The target was the plasmid stabilization system protein from Sphingobacteriaceae: MYNIRFHPAAETEYLEAYQWYEERLEGLGQRFSHAVEKQISLISKKPEQYQLKKRDCRESKVEVFPYIIVFKMYPERNEILITAIFHTSRKPVKKFRK

The starting binder was this nanobody, numbered sequentially along the chain: DVQLVESGGGLVQPGGSLRLSCAASGFPFNIYSMSWFRQAPGKEREFIGAIKSSGGSTYYADSEKGRFTISRDNSKNTLYLQMNSLRPEDTAVYYCAAKFVFNSVGENFYRYWGQGTLVTVSS

Co-folded model of the target and the binder:
Amino acid sequence: MYNIRFHPAAETEYLEAYQWYEERLEGLGQRFSHAVEKQISLISKKPEQYQLKKRDCRESKVEVFPYIIVFKMYPERNEILITAIFHTSRKPVKKFRK
Amino acid sequence: DVQLVESGGGLVQPGGSLRLSCAASGFPFNIYSMSWFRQAPGKEREFIGAIKSSGGSTYYADSEKGRFTISRDNSKNTLYLQMNSLRPEDTAVYYCAAKFVFNSVGENFYRYWGQGTLVTVSS
């Protein structure tokens, strides 16, 4: 299993999404966080199964919610960097970070 | 602004008990894992244990199993450390720290740190 680290921008994106859902319905942000946790667990076990995209990034969909987890692998450090928690209605050019 | 403020430290006799608190503000506490660390004089900071954001799962360093209990109250944005059967070797500054729920264990994964509260165990 890979160690997980969040880019600060991805933390901000996740926090904003969590707060947005919780403001709409008490407990909905918690459901969102559980869906993200499930998907990150799957990523950490077999990250190479996700197709390599631009800028060495890979992506995985969050179940139920309109978000994509964008990440990079660093096998030499046994590490995965979560680079974005990206809402699918936003422009794709903002998805990938250097 | 994010703040973590430890309290409850002080002087206690060997065999005694203390309950430390860590009050959190400025971030959504319930989506962060929380941990306790301590640093004795002249030593490196050492991990005591962690608790998941939901409060349902705890993990302790092997050296601290059985005497210390970590809990949290998400409605009060507060983390707790119950320390029992205290020994002089437990004398240290105790820190709470927050890491994003998905980040791995290790000091470099903790984004927010408190300033610490001193616990002295002495006759």

Every structure and every effect on binding here was predicted by computer, and none was measured.

## Round 1: position 108

N108F on the target: probable impairment. The binder's N108, in CDR3, had no lasting partner, and with phenylalanine there the binder could not be placed reliably. Perhaps a bulky ring disturbed the loop, but the contacts gave no explanation.

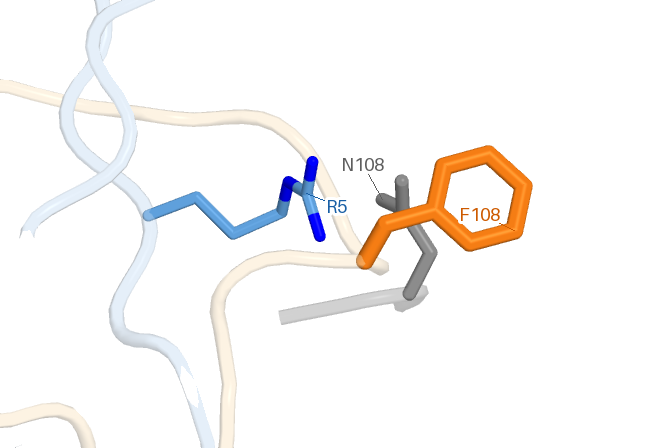
N108F near target R5, with the old side chain gray, the new one orange and the target's residues blue. In every panel, a dashed line is a polar contact in that particular model; the text counts only contacts that most of the models share.

## Round 2: across CDR3

With F100H+S104H+N108E+F109K, the binder was predicted to grip the target worse. Its F100 had rested against target F6, E11, Y14 and L15, its S104 had hydrogen-bonded to target I4's backbone, and its F109 had leaned on target R5. Afterwards the pose was uncertain, and no single edit could be blamed.

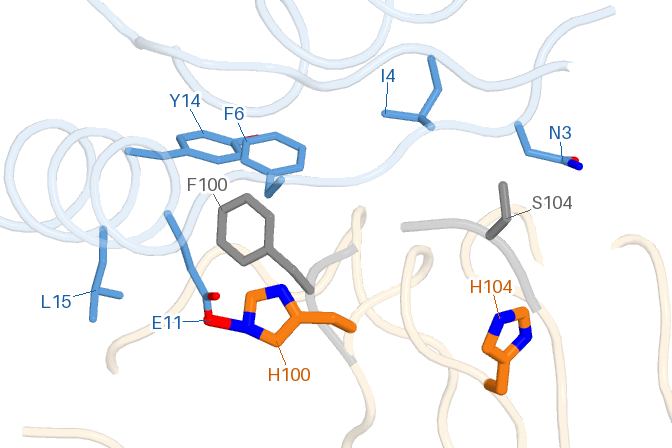
F100H+S104H beside target N3, I4, F6, E11, Y14 and L15.

## Round 3: position 100

After F100H alone, the binder showed a predicted loss in affinity relative to the running best, and no dependable pose. Target F6, Y14 and L15 form a largely hydrophobic patch, which probably repaid a polar histidine poorly for giving up its water.

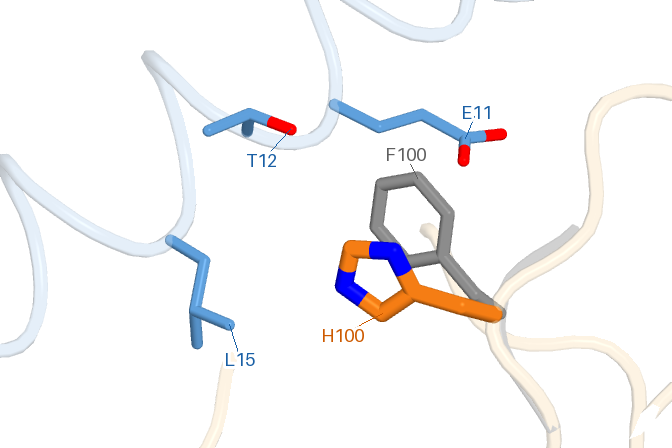
F100H near target E11, T12 and L15, with the old binder overlaid on the new pose.

## Round 4: CDR1 and CDR3

According to the prediction, P28N+S104N+F109D+R111L made the binder worse at holding the target. Among the residues replaced, P28 had touched target L15 and R111 had formed a salt bridge with target E11, which leucine cannot do. The new arrangement was unclear, as was each edit's share.

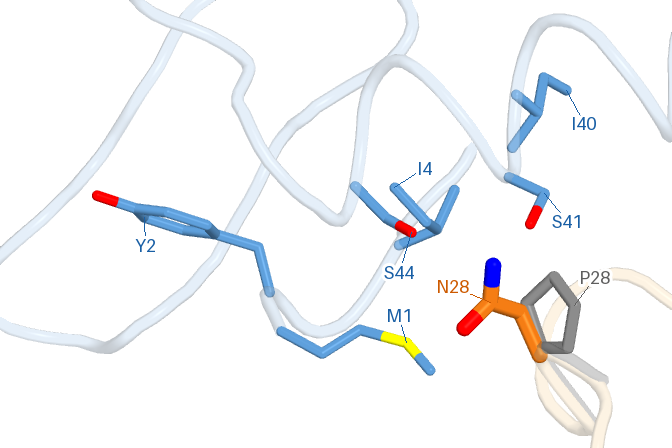
P28N, overlaid in the new pose, with target M1, Y2, I4, I40, S41 and S44.

## Round 5: position 106

Predicted affinity class for G106D: greatly improved. Neither glycine nor aspartate held on to the target itself. Nearby, though, binder V101 gained contact with target E37, and binder N103 settled against target I4 and hydrogen-bonded to its backbone, while binder S104 lost such a bond. Replacing a flexible glycine may have steadied CDR3 in a more useful shape. This became the running best.

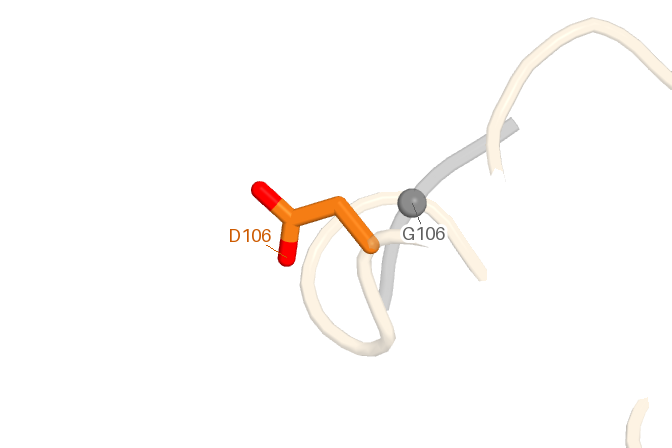
G106D, overlaid in the new pose, with no target residue close enough to draw.

## Round 6: position 103

N103T on the target: probable wash. Binder N103 had hydrogen-bonded to the backbone of target Y2 and I4. Threonine instead lay against target I4 and S44, and binder N108 lost its bond to target R5. The new packing may have offset those losses, but the edit was not kept.

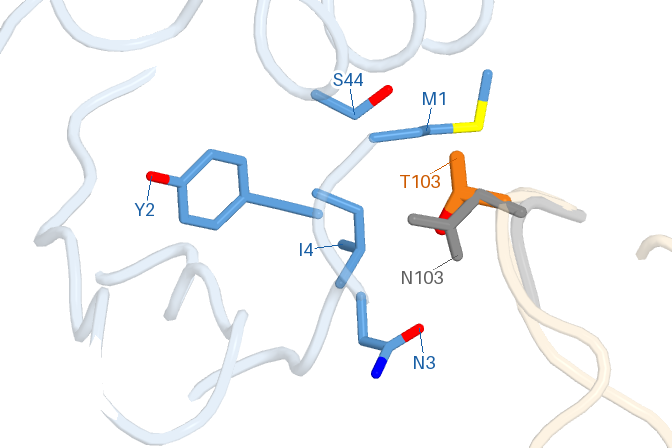
N103T among target M1, Y2, N3, I4 and S44.

## Round 7: CDR1 and CDR3

With Y32R+S104D+F109Y+R111F, the modelled binder gripped the target far worse and had no reliable placement. Its S104 had hydrogen-bonded to target N3, and its R111 had paired with target E11. Losing that charge pair plausibly hurt, though the edits could not be separated.

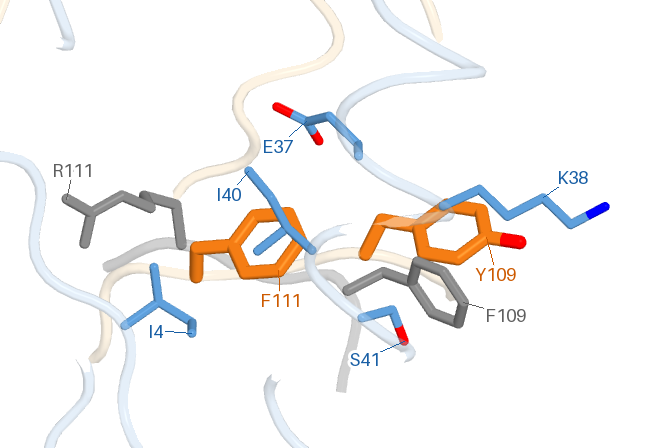
F109Y+R111F, overlaid in the new pose, with target I4, E37, K38, I40 and S41.

## Round 8: position 108

After N108S, computed affinity was on a par with the running best, which stayed in place. Both residues bonded to target R5 through their own backbone, which probably made one small polar side chain as good as another.

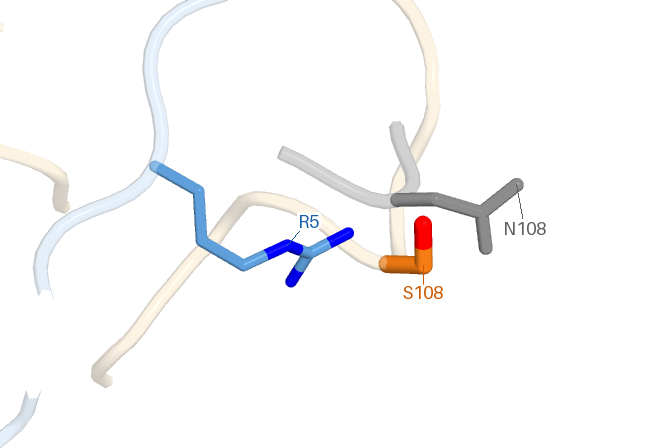
N108S next to target R5.

## Round 9: position 109

According to the prediction, F109I made the binder far worse at holding the target. Its phenylalanine had lain against target N3, R5 and E79, all on strands, whereas isoleucine left the pose in doubt. A branched side chain apparently could not stand in for a flat ring there.

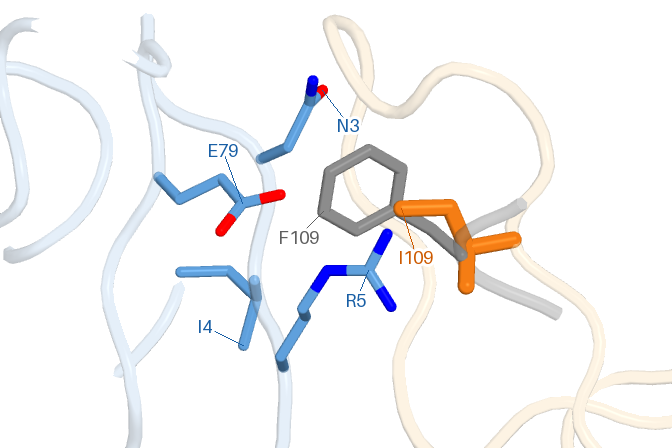
F109I with target N3, I4, R5 and E79.

## Round 10: across CDR3

Predicted affinity class for V101H+N103R+F109L+R111K: severely compromised. The edits replaced the valine against target E37 and I40, the asparagine bonded to the target's backbone, the ring against target R5 and the arginine at target E11. Lysine preserved that last charge, but no trustworthy pose remained to show which change mattered most.

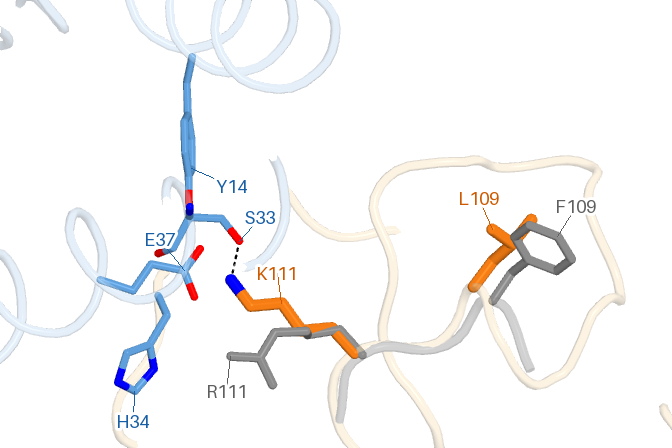
F109L+R111K, overlaid in the new pose, with target Y14, S33, H34 and E37.

## Round 11: position 30

N30S on the target: probably no real change. Binder N30, in CDR1, had hydrogen-bonded to target Y18 and, through its backbone, to target Q30. Serine bonded only to the latter, suggesting that the Y18 bond was dispensable. The asparagine stayed.

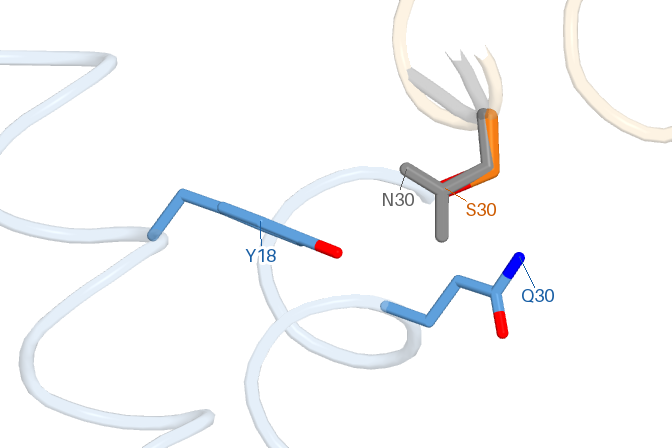
N30S beside target Y18 and Q30.

## Round 12: position 109

With F109W, the binder was expected to grip the target far worse, and its placement became uncertain. Being aromatic was evidently not enough: the larger double ring may not have fitted where phenylalanine met target N3, R5 and E79.

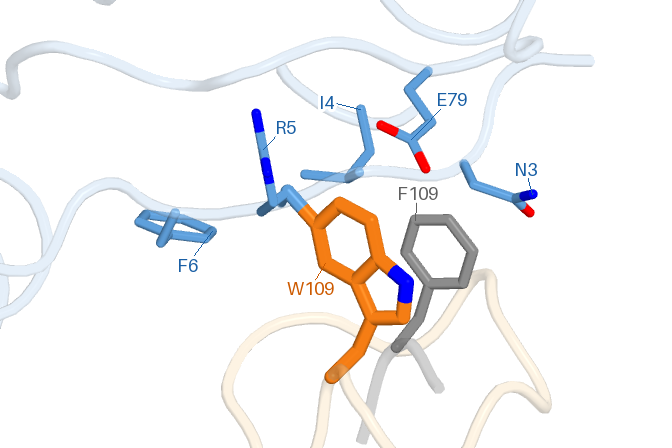
F109W with target N3, I4, R5, F6 and E79.

## Round 13: position 30

After N30Y, the binder showed predicted parity with the running best. Tyrosine exchanged asparagine's bonds for packing against target L15 and Y18 and a hydrogen bond to target Q19. Binder I31 shifted from target S33 to L15, while binder F100 lost target L15 and binder N103 lost its bond to target I4. Gains and losses seemingly cancelled, and the edit was dropped.

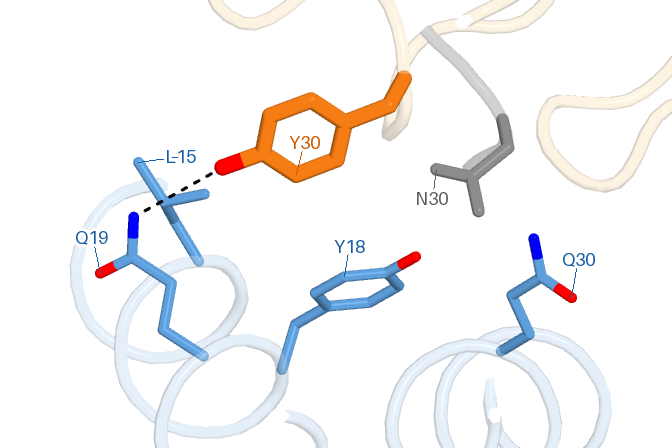
N30Y among target L15, Y18, Q19 and Q30.

## Round 14: position 31

The prediction was that I31Y made the binder far worse at holding the target. Isoleucine had nestled against target Y18 and S33, both in helices. Tyrosine gave no convincing pose, perhaps because that space suited only a compact side chain.

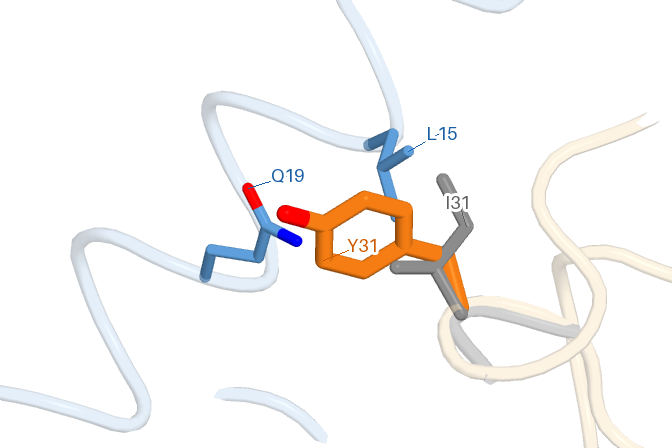
I31Y, overlaid in the new pose, with target L15 and Q19.

## Round 15: CDR2 and CDR3

Computed affinity class for K52N+S53Y+N103Y+F109W: heavily compromised, with the pose unresolved. Bulky rings replaced binder S53, which had hydrogen-bonded to target E37, and binder N103, which had bonded to the target's backbone. F109W had been very damaging alone, so the other edits could not be judged.

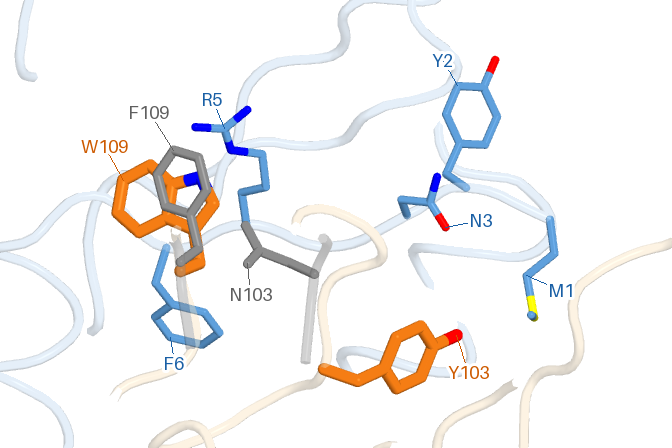
N103Y+F109W, overlaid in the new pose, with target M1, Y2, N3, R5 and F6.

## Round 16: position 32

Y32F on the target: probable impairment. Tyrosine had only grazed target L15, and phenylalanine made fuller contact. However, binder V101 lost target E37, and binder N108 lost its bond to target R5. Removing the hydroxyl may have shifted the binder at CDR3's expense.

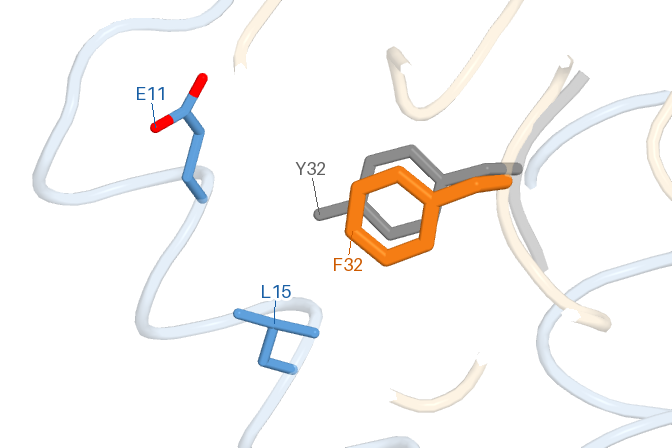
Y32F near target E11 and L15.

## Round 17: position 109

With F109Y, the binder was predicted to grip the target better. Tyrosine kept the ring's contacts with target N3, R5 and E79, added I4, and hydrogen-bonded to E79. It probably supplied the same flat shape plus a hydroxyl for the carboxylate, a benefit hidden among the edits of round 7. F109Y joined G106D in the running best.

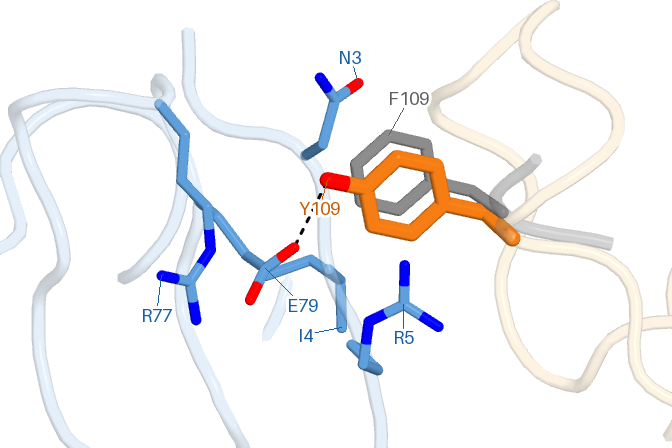
F109Y with target N3, I4, R5, R77 and E79.

## Round 18: all three CDRs

After I31V+K52R+G55D+F100L, the binder showed a predicted gain in affinity over the running best. Its V31 kept target Y14 and Y18 and traded S33 for L15, while its L100 kept target F6, E11 and Y14 but released L15. Both remained hydrophobic, which likely suited this patch.

In CDR2, R52 and D55 brushed target E37 and H34 respectively, where their predecessors had made no persistent contact. Binder S54 gained contact with target H34 and a hydrogen bond to E37, binder Y32 bonded to target E11, and binder P28 lost target Y18. All four edits were carried forward, with none individually credited.

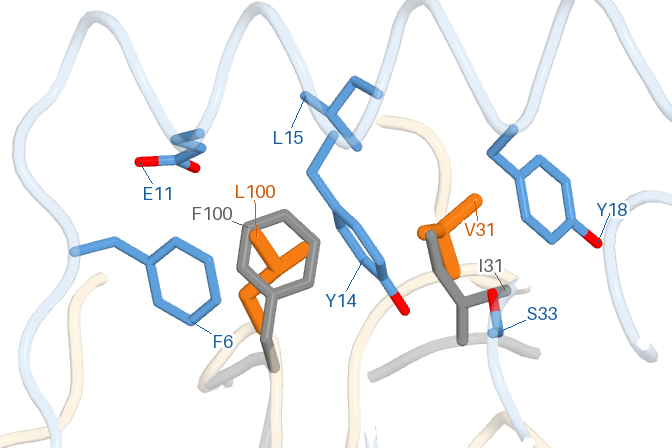
I31V+F100L among target F6, E11, Y14, L15, Y18 and S33.

## Round 19: position 30

According to the prediction, N30H made the binder no better or worse at holding the target. Histidine leaned against target Y18 in place of the hydrogen bonds to target Y18 and Q30, again suggesting a tolerant position. It was not kept.

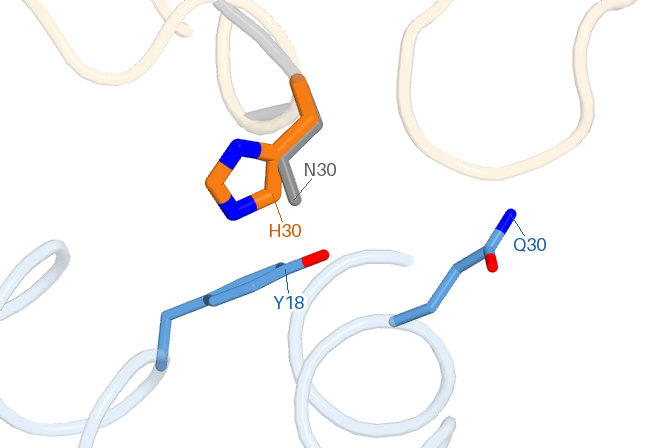
N30H beside target Y18 and Q30.

## The overall best

The best design came from round 18, carried I31V+K52R+G55D+F100L+G106D+F109Y, and was predicted to bind far better than the start: DVQLVESGGGLVQPGGSLRLSCAASGFPFNVYSMSWFRQAPGKEREFIGAIRSSDGSTYYADSEKGRFTISRDNSKNTLYLQMNSLRPEDTAVYYCAAKLVFNSVDENYYRYWGQGTLVTVSS

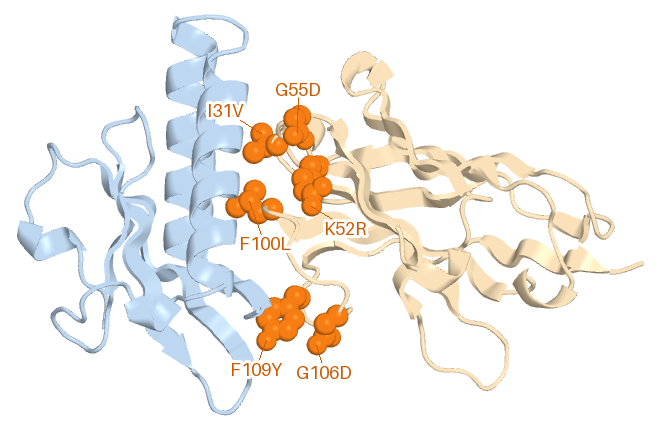
The final complex, with the target pale blue, the binder pale orange and side chains that differ from the start as orange spheres.

Along the target's strands, the predictions favored a single aromatic ring at binder position 109, ideally tyrosine reaching target E79. Beside it, the binder's small polar N103 and S104 hydrogen-bonded to target Y2 through I4. Aspartate was strongly favored over glycine at binder position 106, probably for loop shape.

Around the helices, the predictions favored modest hydrophobic side chains: binder V31 and L100 over target F6, Y14, L15 and Y18, and binder V101 against target E37 and I40. Polar partners completed the site, with binder R111 and Y32 at target E11 and binder S54 at target E37, though R111 and S54 were never tested alone. Binder position 30 accepted every replacement tried.

The binder changes that the predictions disfavored were histidine at 100, isoleucine or tryptophan at 109, bulky rings at 31 or 108, and loss of the hydroxyl at 32.